Researcher: The target is a DUF1127 domain-containing protein from Roseobacteraceae: MAYTNDIRNAATASFAPFGGLFKALAERVARYRVYRETLLELSGLDDRDLSDLGLSRASIKAVAYEAAYGN

The starting antibody Fv, numbered sequentially along each chain, is: VH: QVQLQESGPGLVKPSQTLSLTCSFSGFSLSEKGSGIGWIRQPSGKGLEWLAHIYGGYFKAYNPSLKSRLTISKDTSKNQVSLKITSVTAADTAVYFCAHKPRRGPGLAYWGQGTLVTVSS VL: DIQMTQSTSSLSASVGDRVTITCRASQSIGNKLNWYQQKPGKAVKLLIYYASSLQSGVPSRFSGSGSGTDYTLTISSLQQEDFATYFCQQAYGILWTFGQGTKLEIK

Predicted complex (target, then binder):
Amino acid sequence: MAYTNDIRNAATASFAPFGGLFKALAERVARYRVYRETLLELSGLDDRDLSDLGLSRASIKAVAYEAAYGN
Amino acid sequence: QVQLQESGPGLVKPSQTLSLTCSFSGFSLSEKGSGIGWIRQPSGKGLEWLAHIYGGYFKAYNPSLKSRLTISKDTSKNQVSLKITSVTAADTAVYFCAHKPRRGPGLAYWGQGTLVTVSS
Amino acid sequence: DIQMTQSTSSLSASVGDRVTITCRASQSIGNKLNWYQQKPGKAVKLLIYYASSLQSGVPSRFSGSGSGTDYTLTISSLQQEDFATYFCQQAYGILWTFGQGTKLEIK
């Protein structure tokens, strides 16, 4: 949705100028995929498994966020 | 039976990236709650934990080194890799990988270690 | 982050002695404490996990105890093959740390 506005503002631009935009979007999608996959992984563990990894049920969302966006 | 073996470049120049590979057999890294850790030991010094990766996307890094570390896995090759960027002489050490089984027994199985020397 | 302190870096003992090695955590870690043995030229060996559980294949002369912040590894009757360096390690959080190690030497 947001990049649609950017494309509107660059109405005469070729695909070459949009290569950096598509790379940035692809990176954002890849980071979100890491977040979702990590969250699904940790959500599938019971409390004993989480404790064994040094986690609690309350911490899994923050940990998944850090995995995706912390570097 | 569980086996792990580290491989690395032996010698790396300062400022370069150190790449290490842990090849393993006898367990699956796709099992949730089990994983592989990397530990290093400078000559005559203690053990320093670097990072670990579990059966999915969950990873953890030593916070003092986190900006320089990347751990990844290739389940099709039964391998886990560690990269350390911008190395200095302080990164000279024996590097180990080790397996943490699900629920409990710590780092139950270790590789023999591989020496990496950072020198001009 | 959780600091693990092994206050004794080197300990001399004789075969047959009872030896105790201590490890202190900077905060309570529950029973999430492991002990490892390292000998030159050999793979590192897990001895004790969860503070007191004996790993398979480890001789019964090894035992672990402690809770909260204070933990001990005990060798009830020291054997020739037990001269090694011993490390504690906490696995309470997602960030693991090792103690500095205690080298057990023959007297």

Modeller: All structures and outcomes here are computed predictions about the interface, not measurements.

Researcher: The first trial is L:G93->T + L:W96->R, in light-chain CDR-L3. L:G93 grazes target L53 and G54, while L:W96 makes no steady contact. Can this variant out-bind the starting sequence?

Modeller: Yes, it is predicted to, and it becomes the parent sequence. L:R96 hydrogen-bonds to the backbone of target D52, while L:T93 stays peripheral. Heavy-chain H:F58 and H:R102 gain packing, though H:K100 and H:R103 lose polar bonds to D52. The new hydrogen bond may help, but neither substitution is tested alone.

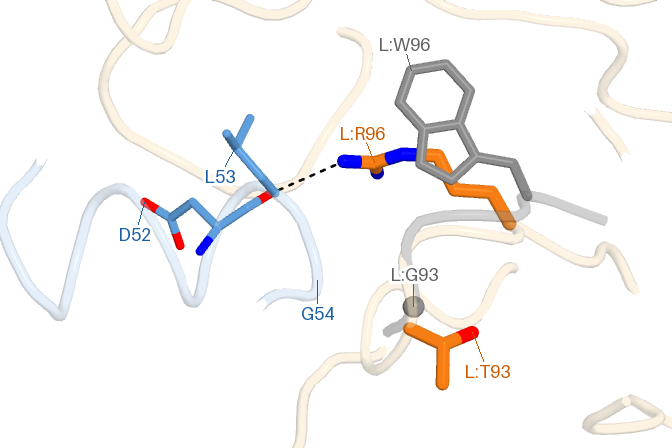
L:G93->T + L:W96->R near target D52, L53 and G54, with old side chains gray, new ones orange and target residues blue. Dashes in these pictures mark polar contacts in a single prediction; a bond that most other predictions lack is treated as absent in the text.

Researcher: H:G33 in CDR-H1 brushes target L45 and L53, and H:R103 in CDR-H3 sits near the like-charged target R48. Does H:G33->V + H:R103->Y impair binding?

Modeller: No, predicted binding is left intact, and the parent stays. H:V33 packs against target L45, D49 and L53, but H:Y103 hardly reaches D52, and H:G56 loses its backbone hydrogen bond to E41. Gains and losses may cancel.

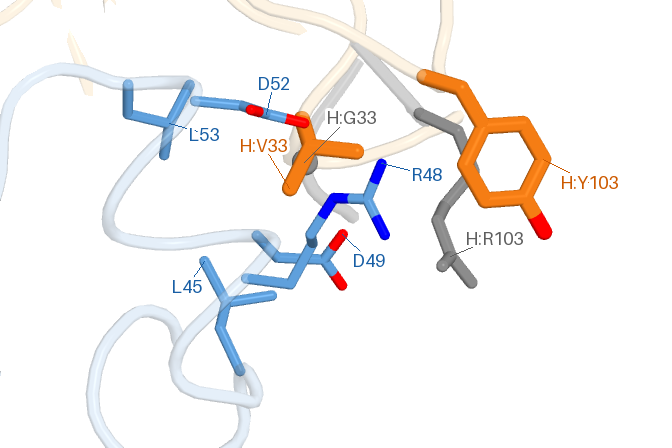
H:G33->V + H:R103->Y with target L45, R48, D49, D52 and L53.

Researcher: In CDR-L3, L:A91 skims target S51 and G54, and L:I94 rests on L55. Does L:A91->S + L:I94->R bind more tightly than the parent?

Modeller: No, modelled binding is essentially unchanged, so neither is kept. L:R94 still contacts target L55, adding a backbone hydrogen bond with G54 and a salt bridge with E66, while L:S91 remains marginal. The cost of stripping water from the charges may offset those bonds.

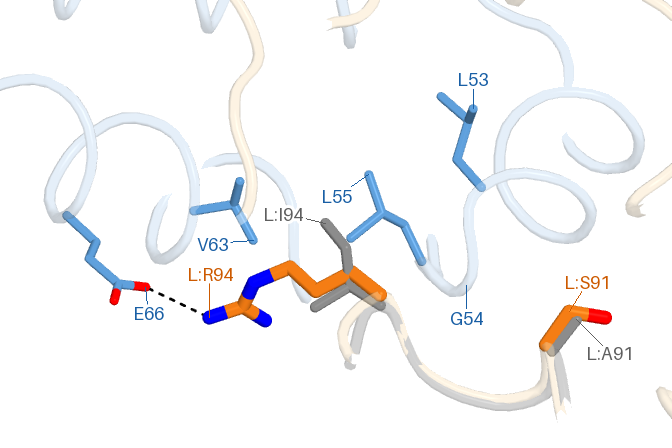
L:A91->S + L:I94->R with target G54, L55 and E66.

Researcher: H:F58 in CDR-H2 nestles against target T38, L42, L55 and V63, and its backbone hydrogen-bonds to E41. How does H:F58->R compare with the parent?

Modeller: It probably underperforms and is dropped. Arginine still reaches target T38, L42 and V63 but loses L55, and the backbone bonds from H:57 and H:58 to E41 disappear. This largely hydrophobic patch likely suits an aromatic ring better than a flexible, charged side chain.

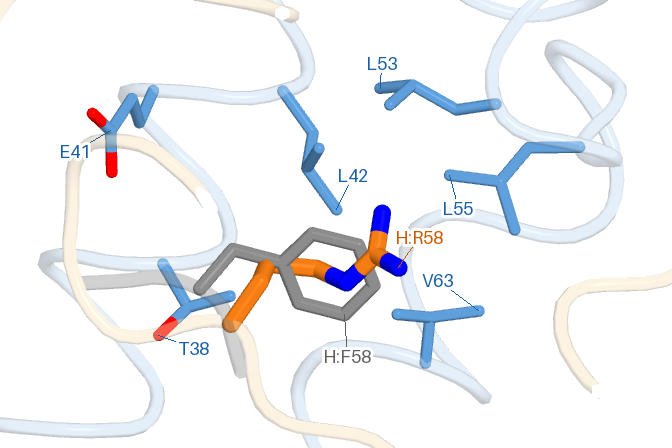
H:F58->R with target T38, E41, L42, L55 and V63.

Researcher: L:Y92 in CDR-L3 only grazes target G54. Can L:Y92->R out-bind the parent?

Modeller: No, it ties in the predictions and is not kept. Arginine makes the same faint contact, probably too peripheral for its charge to matter.

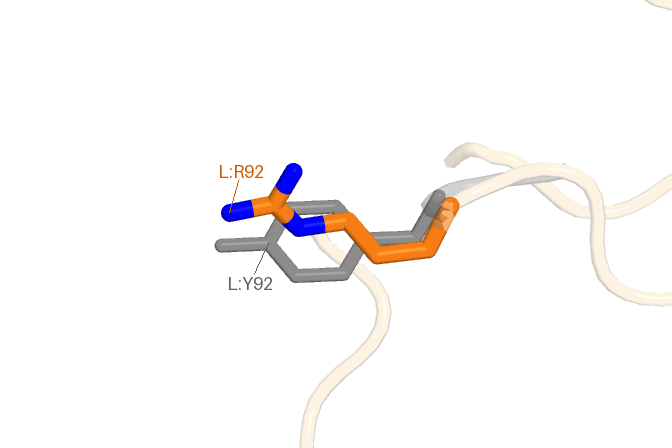
Close-up of L:Y92->R.

Researcher: Does replacing that same tyrosine with something smaller, L:Y92->V, impair binding?

Modeller: No, computed binding holds, and the parent stays. Valine also just brushes target G54, and L:K32 gains a salt bridge to D52 without evident benefit. The ring seems dispensable.

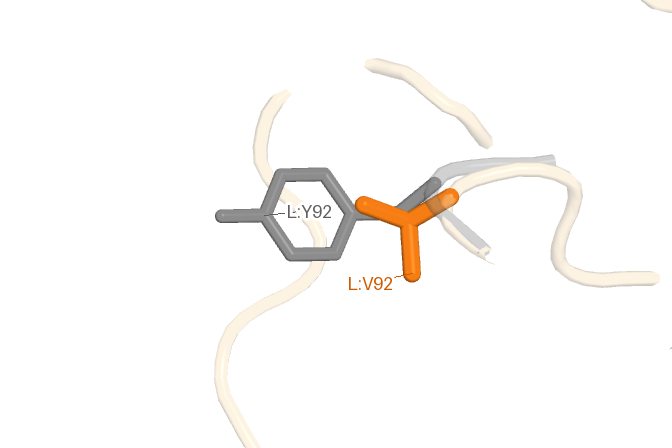
Close-up of L:Y92->V.

Researcher: H:Y57 in CDR-H2 leans on target E37 and bonds to E41 through its backbone. H:P105 in CDR-H3 lies against target D52. Does H:Y57->F + H:P105->T bind more tightly?

Modeller: No, predicted binding is about the same, so the pair is set aside. H:F57 keeps both contacts, suggesting the hydroxyl is unnecessary. H:T105 scarcely meets target D52 and L:Y50 loses its hydrogen bond there, perhaps balanced by a new salt bridge from H:R102 to D46.

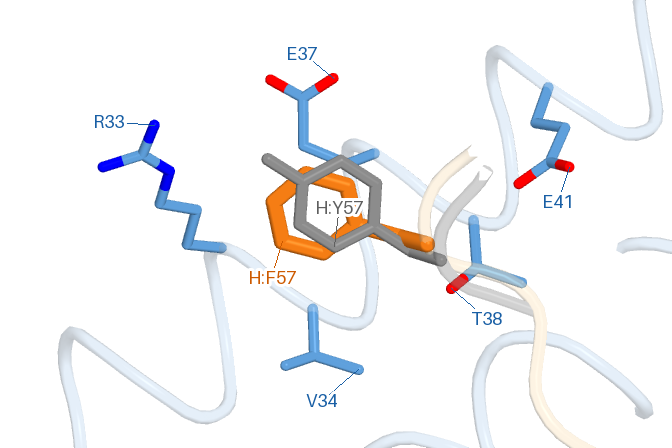
H:Y57->F with target E37, T38 and E41.

Researcher: H:K32 in CDR-H1 touches target L45, and H:R102 in CDR-H3 packs against D49 and forms a salt bridge with it. How does H:K32->F + H:R102->Y fare?

Modeller: It probably does worse than the parent and is discarded. H:Y102 keeps the packing but trades the salt bridge for a hydrogen bond. H:F32 settles on target E41, which loses its bonds to the H:G56 and H:F58 backbones. Either disruption could be responsible.

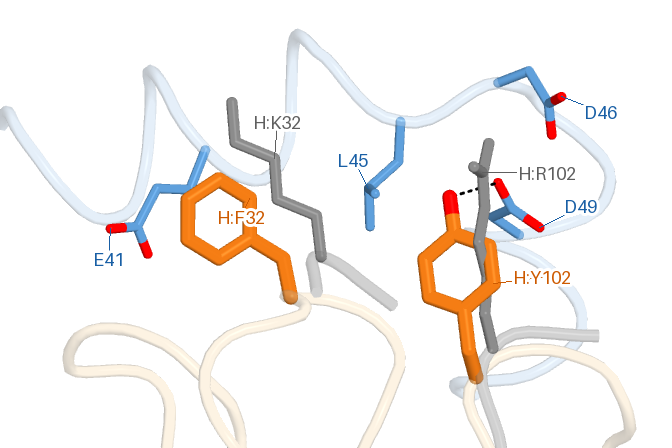
H:K32->F + H:R102->Y with target E41, L45, D46 and D49.

Researcher: With H:K32 on target L45 and L:Y92 at the edge of G54, can H:K32->R + L:Y92->D out-bind the parent?

Modeller: No, a tie is predicted, and the parent stands. Both new residues repeat the old contacts. Arginine preserves lysine's long, positive character, and L:92 appears indifferent to charge.

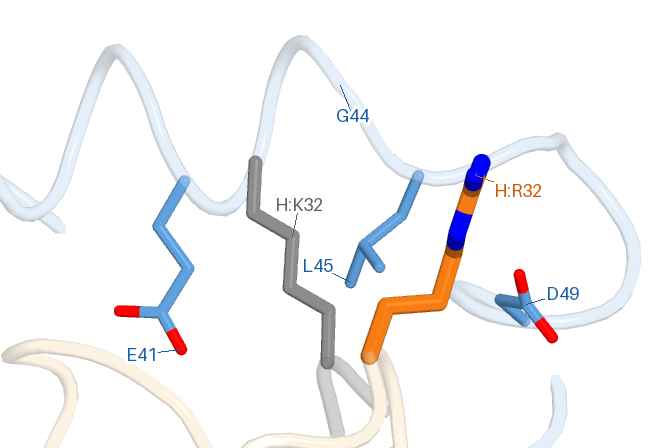
H:K32->R with target E41, G44, L45 and D49.

Researcher: H:Y54 in CDR-H2 rests on target L53, and H:K100 in CDR-H3 on D52 and L53. Does H:Y54->D + H:K100->I impair binding?

Modeller: No, modelled binding is preserved, though the pair is not adopted. H:D54 sits near the like-charged target E41, H:I100 has no stable contact, and H:F58 exchanges T38 and L42 for L53. These mostly unfavorable changes do not explain the tie.

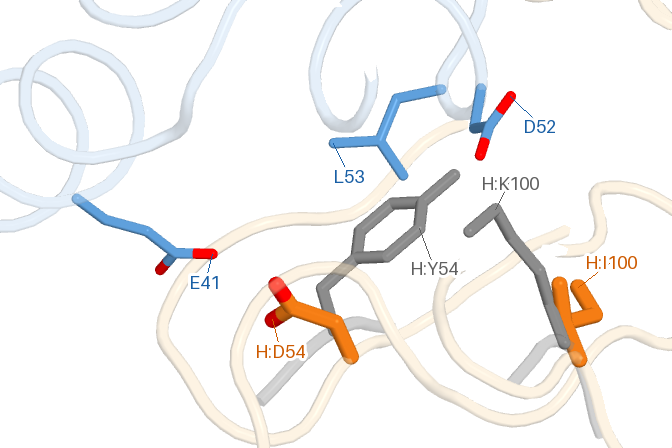
H:Y54->D + H:K100->I with target E41, D52 and L53.

Researcher: H:Y57 has its side chain on target E37 and its backbone bonded to E41. Does H:Y57->V bind more tightly than the parent?

Modeller: Yes, it is predicted to, and this becomes the parent sequence. Valine retains both contacts and adds packing against target T38. Its short, branched side chain may fit this helix more snugly than a tyrosine or phenylalanine ring.

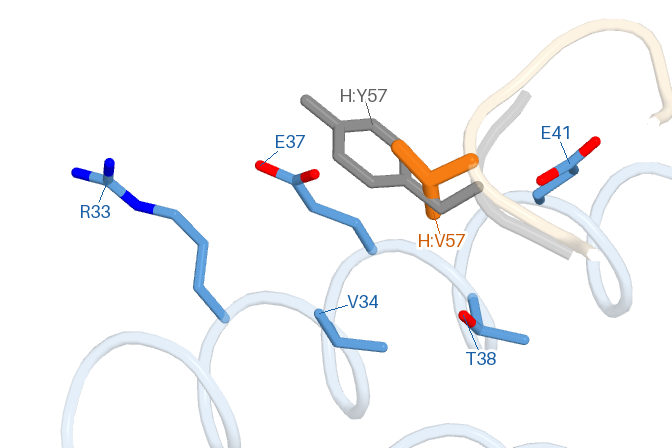
H:Y57->V with target E37, T38 and E41.

Researcher: Neither H:I36 in CDR-H1 nor H:A60 in CDR-H2 steadily touches the target. What is the effect of H:I36->V + H:A60->T?

Modeller: It probably outperforms the parent, and both substitutions are carried forward. Neither new residue makes steady contact either. H:K32 gains packing against target E41, while L:R96 loses its bond to the D52 backbone. The contacts leave the gain unexplained, though the loops may be repositioned indirectly.

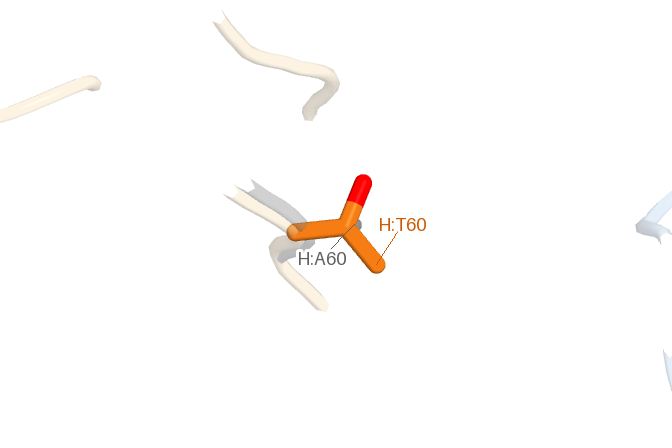
Close-up of H:A60->T.

Researcher: In CDR-H2, H:Y54 contacts target L53, and the H:G56 backbone bonds to E41. Can H:Y54->D + H:G56->Q out-bind the new parent?

Modeller: No, it falls short in the predictions and is dropped. Both contacts survive, while H:K32 shifts from target E41 to L45. Losing glycine may strain the loop, or aspartate may be unwelcome near this acidic surface. However, H:Y54->D also appears in a tied variant, so the cause is uncertain.

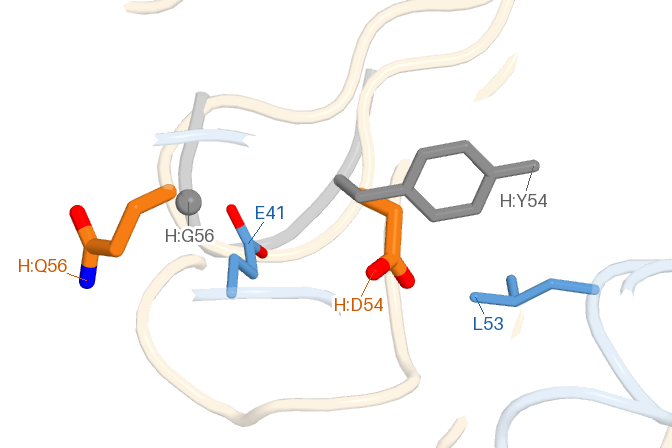
H:Y54->D + H:G56->Q with target E41 and L53.

Researcher: H:F58 still covers target T38, L42, L55 and V63 and bonds to E41, and H:P105 sits against D52. Does H:F58->E + H:P105->R impair binding?

Modeller: Yes, predicted binding is severely impaired, and the parent stays. The binder cannot be placed reliably, so there are no new contacts to describe. Burying a negative charge in the hydrophobic patch near target E41 is a plausible cause, but replacing the proline may contribute.

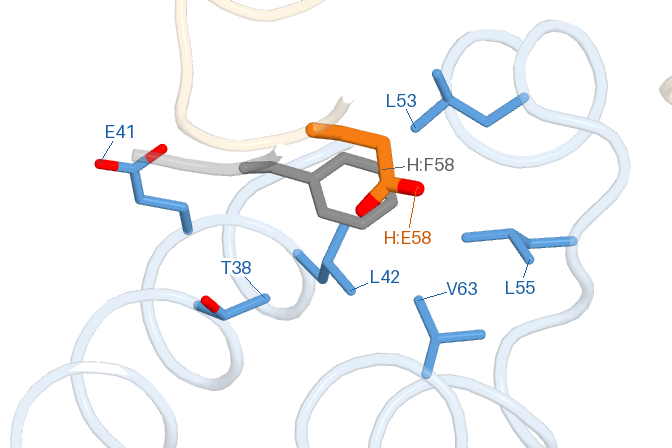
H:F58->E with target T38, E41, L42, L55 and V63.

Researcher: With H:F58 on that patch and H:R102 paired with target D49, does H:F58->Y + H:R102->K bind more tightly?

Modeller: No, expected binding is essentially unchanged, and the parent is retained. Tyrosine reproduces phenylalanine's contacts, and lysine keeps the packing and salt bridge with target D49. An aromatic ring and a positive charge seem to be the features that count.

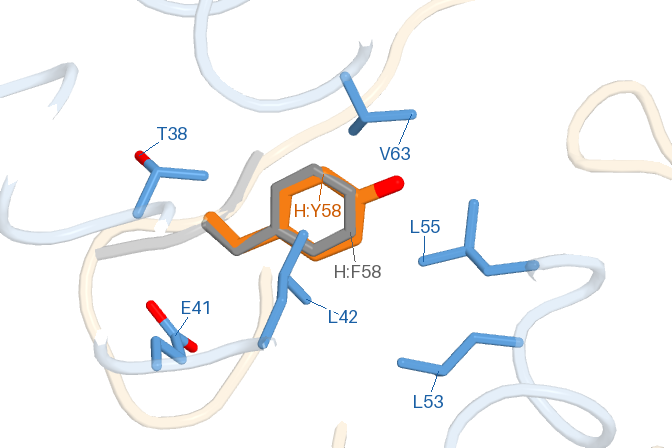
H:F58->Y with target T38, E41, L42, L55 and V63.

Researcher: Which design is best overall?

Modeller: It carries L:G93->T + L:W96->R + H:Y57->V + H:I36->V + H:A60->T and is predicted to be far better than the start, with a confidently modelled interface: VH: QVQLQESGPGLVKPSQTLSLTCSFSGFSLSEKGSGVGWIRQPSGKGLEWLAHIYGGVFKTYNPSLKSRLTISKDTSKNQVSLKITSVTAADTAVYFCAHKPRRGPGLAYWGQGTLVTVSS VL: DIQMTQSTSSLSASVGDRVTITCRASQSIGNKLNWYQQKPGKAVKLLIYYASSLQSGVPSRFSGSGSGTDYTLTISSLQQEDFATYFCQQAYTILRTFGQGTKLEIK

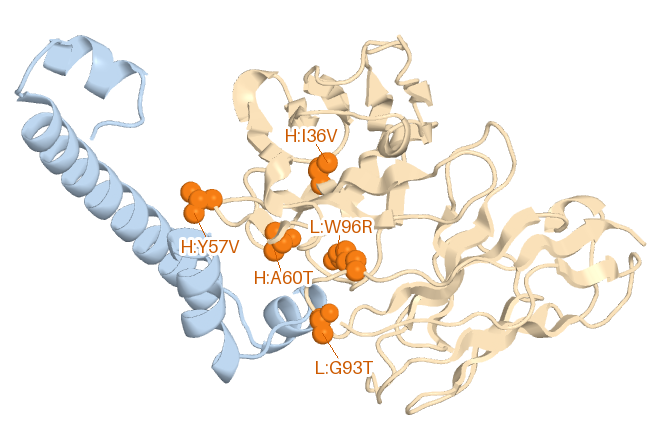
The final complex, with the target pale blue, the binder pale orange and side chains that differ from the start as orange spheres.

Researcher: What does this target want from a binder?

Modeller: The predictions favor an aromatic ring at H:58 against target T38, L42, L55 and V63, a compact valine at H:57 against E37 and T38, and backbone hydrogen bonds from H:56 through H:58 to E41.

On the acidic stretch, they favor a positive side chain at H:102 for target D49. H:R103 also pairs with target D46 and D49, though a variant lacking it ties. H:K100, H:G104, H:P105 and L:Y50 surround target D52, while H:Y54 and L:I94 cover L53 and L55.

L:T93 with L:R96, and H:V36 with H:T60, are supported only as pairs, and L:92 tolerates varied chemistry. The predictions argue most clearly against charge at H:58, and more tentatively against aromatics at both H:32 and H:102, or aspartate at H:54 combined with glutamine at H:56.